Engineer: The target is a DUF1844 domain-containing protein: MSAEEKNPLHFHPPMADMFADEDSARFFQIVQMLQRSTMLHMGYLPDQENAFHYNLLEAKEGIEVLRMFQKKTLGNLTTQETQMLRTVISELQMQFTKAPQLHRKRQEEQAQSEVIRETFNKPQDGPVEDLSTSASSEEE

The starting minibinder is: SMTRKEQLEEEYNETKEQLDELRESYREWRKFHPDASEEEKKFVASIVSAKADDAKELKADIASA

Computed backbone of the complex, before any changes:
């Protein structure tokens, strides 16, 4: 194995070669972009206005795009590219199943903070603080 | 002693561990979202199913090695 690979072997060395090829670097960049976008939809990263979002439909789509990418590139990736993509998909899948619990806790804490703030800053007669506030405080 | 089959078995064990964690996370999600629609429940569960399919593929590959 090593002897045959000595003839211009710079493409067979380990990890470094996935980044020496410009297309490998572009592939990695696309995967990272989708990873970050998917994490944003799951509420792991804030947007540019420092707000958290929660959209499981978009997060699932981001994971499905990566899985489609994996299938359509089958046979055309280096071992390192294949392993990287498999790892990213696995991490996102785990984050996807854990994201709802994070979102629930953040939403409940924000709802309590909003009720307190509105009570002191905005004297409303409205009964619109209605059941959503009551349901949240009941679960506390 | 690192056969192809042994490499696949190690990968299968990792995948099974990840699948167990995904199943547990899904059950926790279900506990916190009793009002989730059937469509949303199937949608979230499909992530777990994808990992299960990965494990099935590895098990088939092990049998062929």
């Amino acid at each position: 194995m090593s002897a045959e690979e000595k003839n211009p072997l710079h493409f067979h060395p380990p990890m470094a070669d996935m980044f020496a090829d410009e297309d490998s670097a572009r592939f990695f960049q696309i995967v990272q972009m989708l990873q970050r976008s998917t994490m944003l939809h799951m509420g792991y990263l804030p947007d540019q206005e420092n707000a958290f979002h929660y959209n499981l439909l978009e997060a699932k789509e981001g994971i499905e795009v990566l899985r489609m990418f994996q299938k359509k590139t089958l046979g055309n990736l280096t071992t390192q590219e294949t392993q990287m993509l498999r790892t990213v998909i696995s991490e996102l899948q785990m984050q996807f199943t854990k994201a709802p619990q994070l979102h629930r806790k953040r939403q409940e804490e924000q709802a309590q903070s909003e009720v307190i703030r509105e009570t002191f800053n905005k004297p409303q007669d409205g009964p619109v603080e209605d059941l959503s506030t009551s349901a949240s405080s009941e679960e506390e | 002693s690192m056969t192809r089959k042994e490499q696949l078995e190690e990968e299968y064990n990792e995948t099974k561990e990840q699948l167990d964690e995904l199943r547990e996370s899904y059950r926790e999600w279900r506990k916190f979202h009793p009002d989730a629609s059937e469509e949303e429940k199937k949608f979230v569960a499909s992530i777990v199913s994808a990992k299960a399919d990965d494990a099935k593929e590895l098990k088939a590959d092990i049998a062929s090695a």

What does the site look like?

Analyst: It is mostly helical. The target's Tyr54, Leu56, Leu57, Met94, Phe96 and Pro100 offer nonpolar surface, among polar Ser90, Gln93 and Thr97 and basic Lys60, Arg67, Arg86 and Arg104. All structures and binding effects here are computed, not measured.

Engineer: The starting binder has no reliable pose, so its contacts are unknown. Would asparagine in place of its loop residue His33 be a step backward?

Analyst: No, the prediction is more like standing still. The pose stays uncertain, and the starting design remains the parent, the one each new candidate builds on.

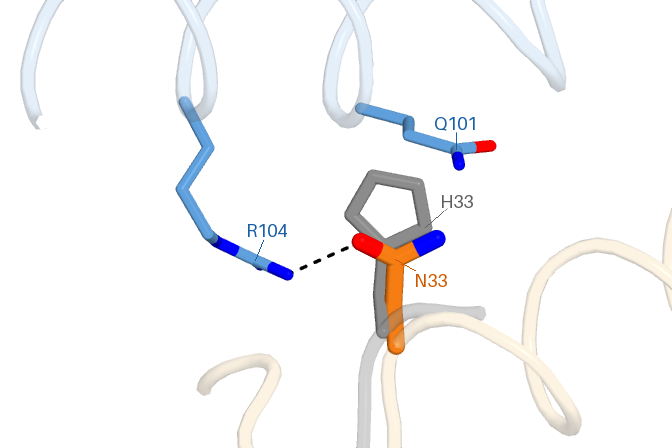
Asparagine (orange) in place of binder His33 (gray, overlaid on the new pose), with target Gln101 and Arg104 (blue). These views use one predicted model apiece and draw its polar contacts as dashes; the discussion ignores those that don't recur across predictions.

Engineer: I'm thinking about lysine in place of Leu22 in the binder's first helix, with valine in place of Ile47 in its second. Worth it?

Analyst: Probably not; binding is predicted to fall. Both reduce hydrophobic surface, but without a dependable pose the cause is unclear.

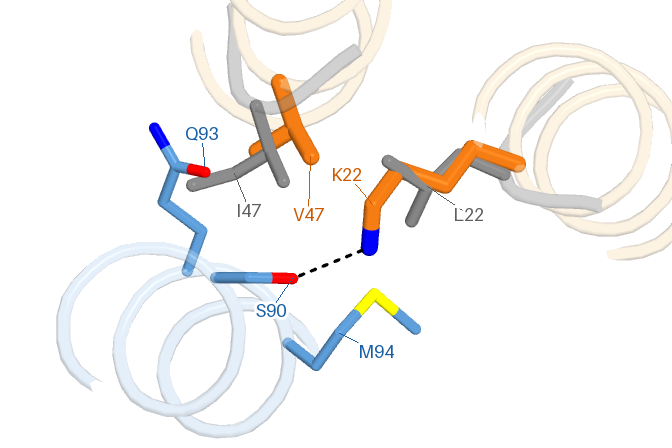
Lysine and valine in place of binder Leu22 and Ile47, overlaid, with target Ser90, Gln93 and Met94.

Engineer: Does asparagine in place of binder Ile47 leave binding unchanged?

Analyst: Yes, roughly, in the prediction. Neither design settles on the target, so this says little about the position.

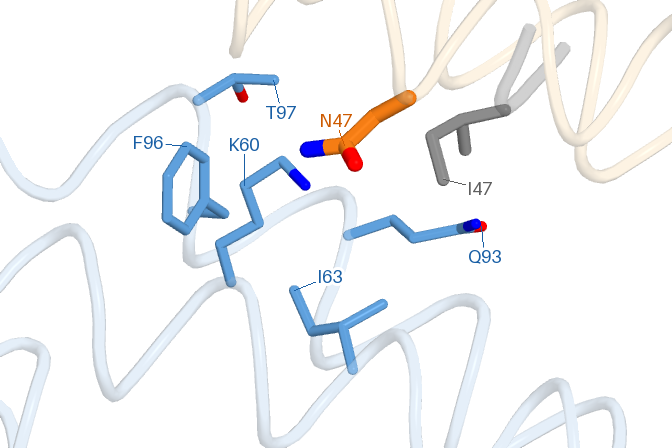
Asparagine in place of binder Ile47, with target Lys60, Gln93 and Phe96.

Engineer: Would methionine in place of Gln18 and phenylalanine in place of Ser25, both in the first helix, set the binder back?

Analyst: Yes, predicted binding worsens. There are still no trustworthy contacts, and neither substitution can be blamed alone.

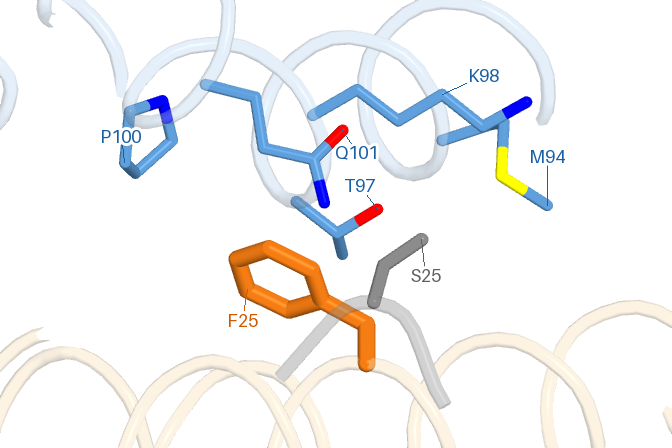
Phenylalanine in place of binder Ser25, with target Met94, Thr97 and Lys98.

Engineer: Is aspartate in place of Glu21 in the binder's first helix worthwhile, together with methionine in place of His33?

Analyst: Probably, yes. A large gain in binding is predicted, and a defined pose appears. Asp21 rests against target Met94, and Met33 against target Pro100. A flexible nonpolar side chain plausibly suits the proline ring, though the credit belongs to the pair. This candidate becomes the parent.

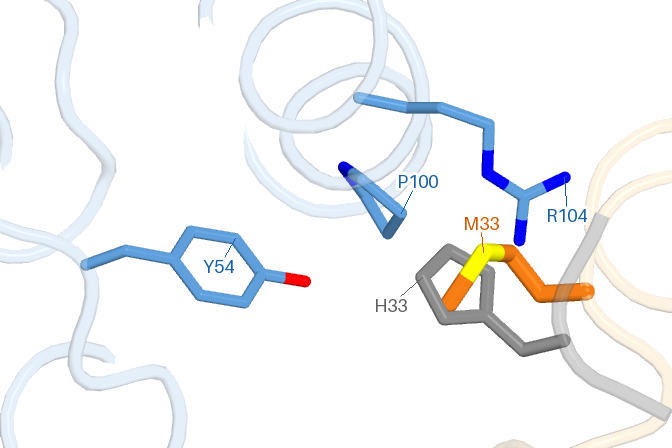
Methionine in place of binder His33, with target Tyr54, Pro100 and Arg104.

Engineer: Binder Ser25 now grazes target Met94, Thr97 and Lys98. Does tryptophan in its place leave binding unchanged?

Analyst: No, predicted binding drops sharply and the pose becomes uncertain again. There is probably too little room for a large ring, which also fits the earlier candidate with phenylalanine here.

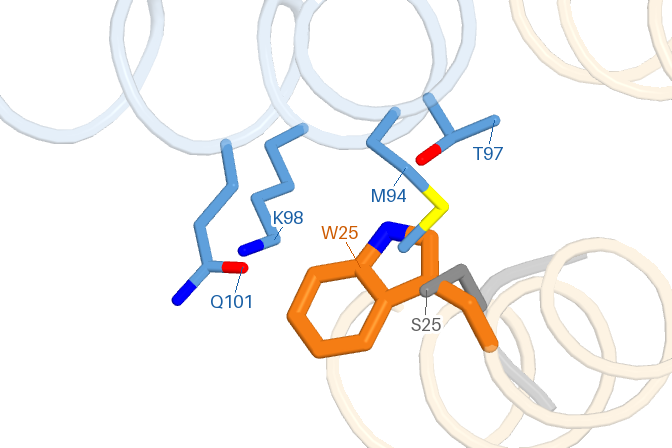
Tryptophan in place of binder Ser25, with target Met94, Thr97 and Lys98.

Engineer: Asp54, in the binder's second helix, only brushes target Arg67. Would threonine in its place be a step backward?

Analyst: Yes, modelled binding worsens greatly. Thr54 finds no lasting contact, the pose shifts, and binder Lys51 gains a hydrogen bond to target Ser90. A negative charge near the arginine may help position the binder even when contact is light.

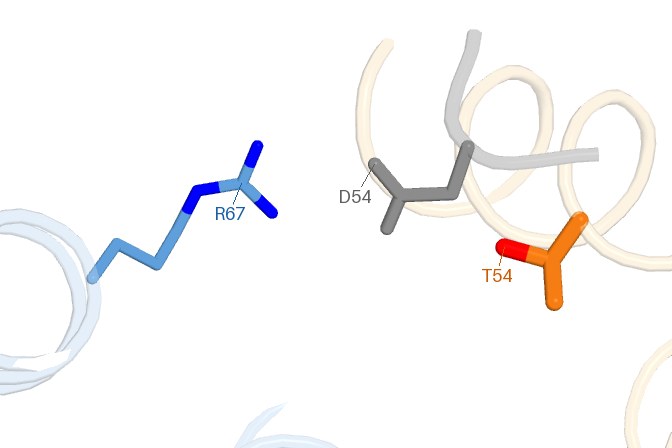
Threonine in place of binder Asp54, with target Arg67.

Engineer: Binder Gln18 hydrogen-bonds to target Ser90. Is glutamate in its place worth it?

Analyst: Probably, yes. Binding is predicted to improve greatly. Glu18 stays against Ser90 and forms a salt bridge with target Arg86, so adding charge while keeping the shape likely explains the gain. Elsewhere, binder Met33 reaches target Arg104 and binder Glu40 reaches target Pro100, while binder Phe32 leaves target Gln101. This is the new parent.

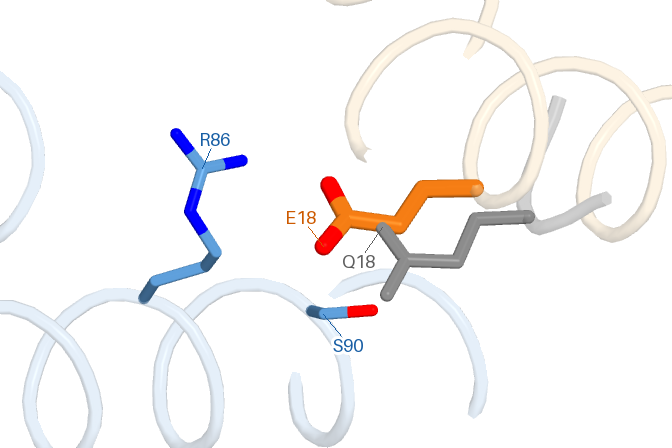
Glutamate in place of binder Gln18, with target Arg86 and Ser90.

Engineer: Trp29, in the binder's first helix, hydrogen-bonds to the backbone of target Thr97 and lies against Gln101. Does phenylalanine in its place leave binding unchanged?

Analyst: No, predicted binding goes up. Phe29 gives up that hydrogen bond and sits on target Pro100. Binder Ser46 and Ile47 now engage target Lys60, while binder Glu40 and Val44 lose target Pro100 and Phe96, respectively. The smaller ring may let both helices seat better. Phe29 is carried forward.

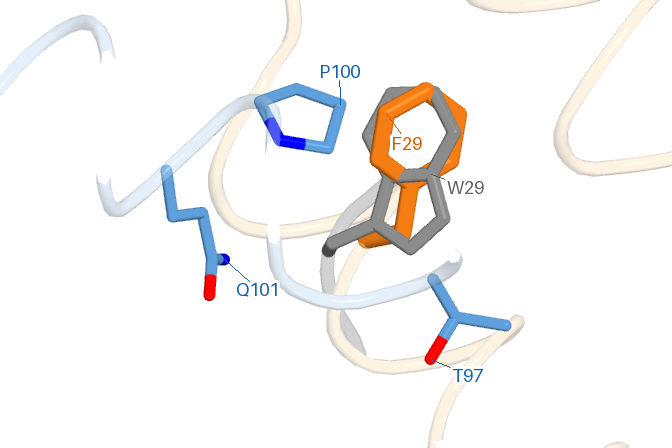
Phenylalanine in place of binder Trp29, with target Thr97, Pro100 and Gln101.

Engineer: The binder's first-helix Glu14 forms a salt bridge with target Arg86. Its second-helix Glu40 bridges to target Arg104, hydrogen-bonds to Tyr54 and touches Leu56. Would asparagine in place of Glu14 and tyrosine in place of Glu40 be a step backward?

Analyst: Yes, a large one is predicted. Asn14 still touches Arg86, and Tyr40 lies against target Leu56, Phe96 and Pro100, but the salt bridges and hydrogen bond are gone. Binder Ser46 and Ile47 also release target Lys60. Extra packing apparently cannot replace charge pairing, though the substitutions' effects cannot be separated.

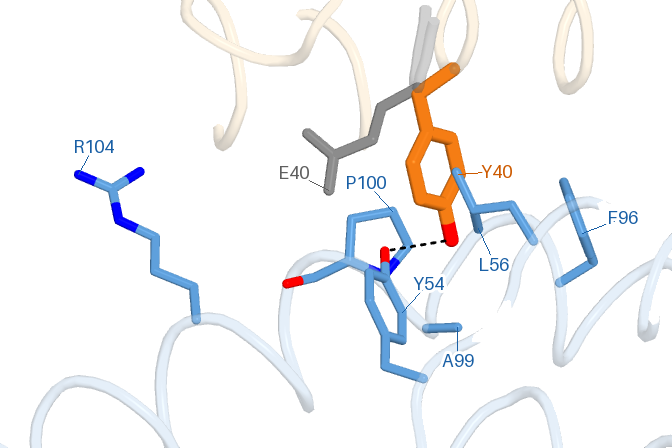
Tyrosine in place of binder Glu40, with target Tyr54, Leu56, Phe96 and Arg104.

Engineer: Binder Phe29 touches target Pro100, and second-helix Val44 touches target Thr97. Are valine in place of Phe29 and serine in place of Val44 worth it?

Analyst: Probably not; weaker binding is expected. Val29 meets target Lys98 and Gln101 instead, and Ser44 only skims target Phe96 and Thr97. Shrinking both side chains probably loosens the packing.

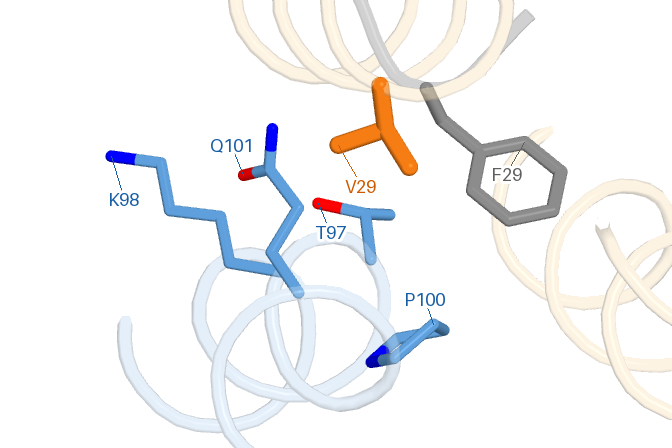
Valine in place of binder Phe29, with target Lys98, Pro100 and Gln101.

Engineer: Binder Ile47 nestles against target Lys60, Gln93 and Phe96. Does methionine in its place leave binding unchanged?

Analyst: Yes, computed binding is about the same. Met47 keeps Gln93 and Phe96 and trades Lys60 for target Ile63, seemingly an even exchange. The parent keeps isoleucine.

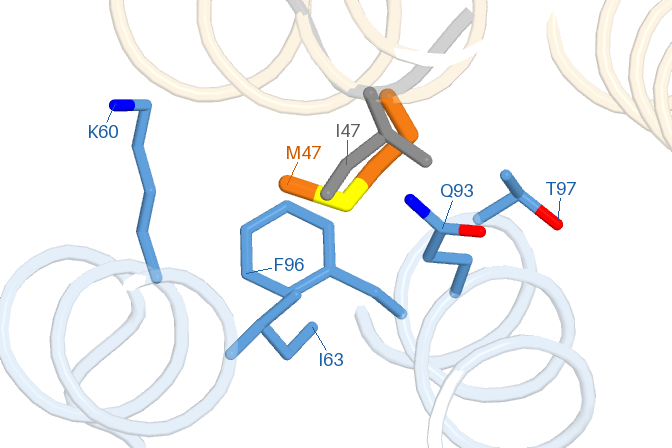
Methionine in place of binder Ile47, overlaid, with target Lys60, Ile63, Gln93 and Phe96.

Engineer: Phe43, in the binder's second helix, covers target Leu56, Leu57, Lys60 and Phe96. Would isoleucine in its place be a setback?

Analyst: No, predicted binding holds about level. Ile43 retains all but Lys60, suggesting that this patch needs a hydrophobic partner more than an aromatic one. The parent stays.

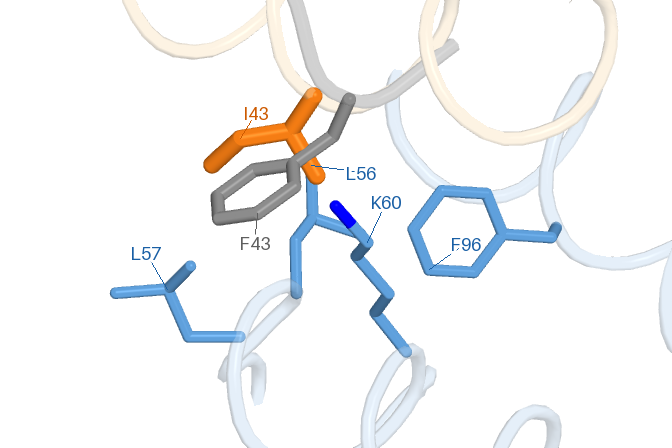
Isoleucine in place of binder Phe43, with target Leu56, Leu57, Lys60 and Phe96.

Engineer: Lys51, on the same binder helix, hydrogen-bonds to target Gln93. I'm considering tyrosine in its place. Worth it?

Analyst: Probably not; binding is predicted to fall. Tyr51 leans on Gln93 without the hydrogen bond, and binder Ser46 and Ile47 lose target Lys60, although binder Asp54 gains a salt bridge with target Lys71. A flexible amine may reach the glutamine better than a rigid ring's hydroxyl can.

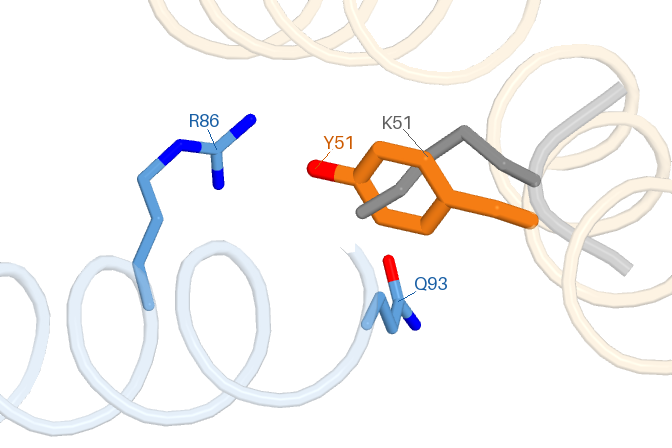
Tyrosine in place of binder Lys51, with target Arg86 and Gln93.

Engineer: Binder Glu40 meets target Tyr54, Leu56 and Arg104. Does aspartate in its place leave binding unchanged?

Analyst: Yes, little change is expected. The shorter Asp40 keeps the Tyr54 hydrogen bond and Leu56 contact but loses the salt bridge, so that bridge alone seems dispensable. Glutamate stays in the parent.

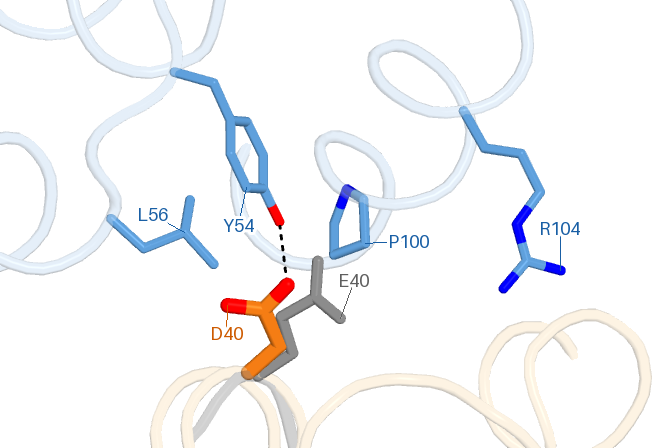
Aspartate in place of binder Glu40, with target Tyr54, Leu56 and Arg104.

Engineer: Would aspartate in place of binder Glu14, which pairs with target Arg86, be a step backward?

Analyst: No, closer to a standstill in the prediction. Asp14 hardly reaches Arg86, but keeping a negative charge nearby may suffice. The parent is unchanged.

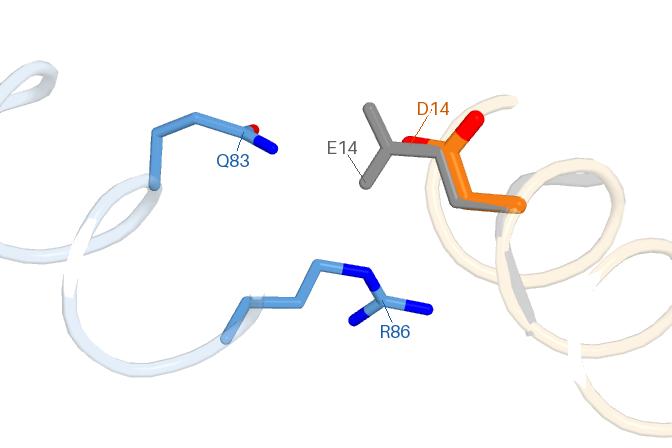
Aspartate in place of binder Glu14, with target Gln83 and Arg86.

Engineer: In the parent, Asp21 makes only glancing contact with target Met94. Is leucine in its place worth it?

Analyst: Not for binding; no real change is expected. Leu21 fits against Met94, while binder Ser46 and Ile47 lose target Lys60, so gains and losses may cancel. The parent stays.

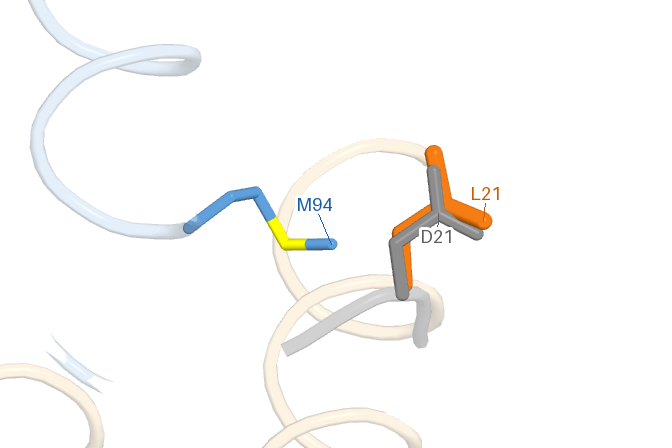
Leucine in place of binder Asp21, with target Met94.

Engineer: Which design comes out best overall?

Analyst: The current parent, carrying Glu18, Asp21, Phe29 and Met33. It has a confidently modelled interface and is predicted to bind far better than the start: SMTRKEQLEEEYNETKEELDDLRESYREFRKFMPDASEEEKKFVASIVSAKADDAKELKADIASA

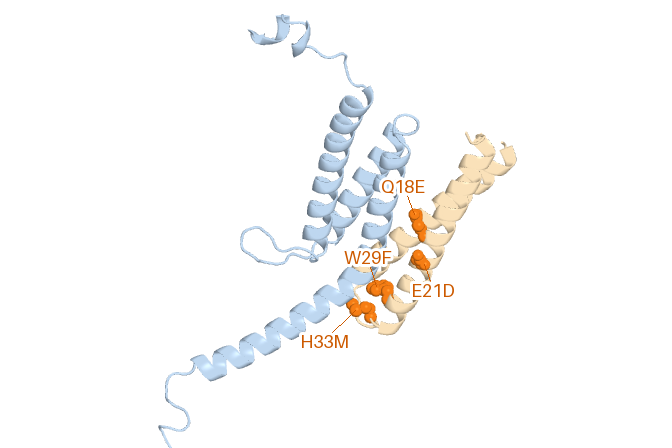
The final complex, with the target pale blue, the binder pale orange and side chains that differ from the start as orange spheres.

Engineer: So what does this target want from a binder?

Analyst: The predictions favor acidic side chains facing its arginines: binder Glu11, Glu14 and especially Glu18 at target Arg86, binder Asp54 at target Arg67, and binder Asp35 and Glu40 at target Arg104. Aspartate is tolerated at 14 or 40.

They also favor nonpolar packing, with binder Phe29 and Met33 on target Pro100, binder Leu22 on target Met94, and binder Phe43, Val44 and Ile47 around target Leu56, Phe96 and Thr97. Isoleucine at 43 or methionine at 47 does about as well. Binder Lys51 hydrogen-bonds to target Gln93, and the small binder Ser25 to target Thr97.

In the binder, the predictions argue against bulky rings at 25, tryptophan at 29, tyrosine at 51, shrinking 29 and 44 together, and removing the charge at 54 or at both 14 and 40.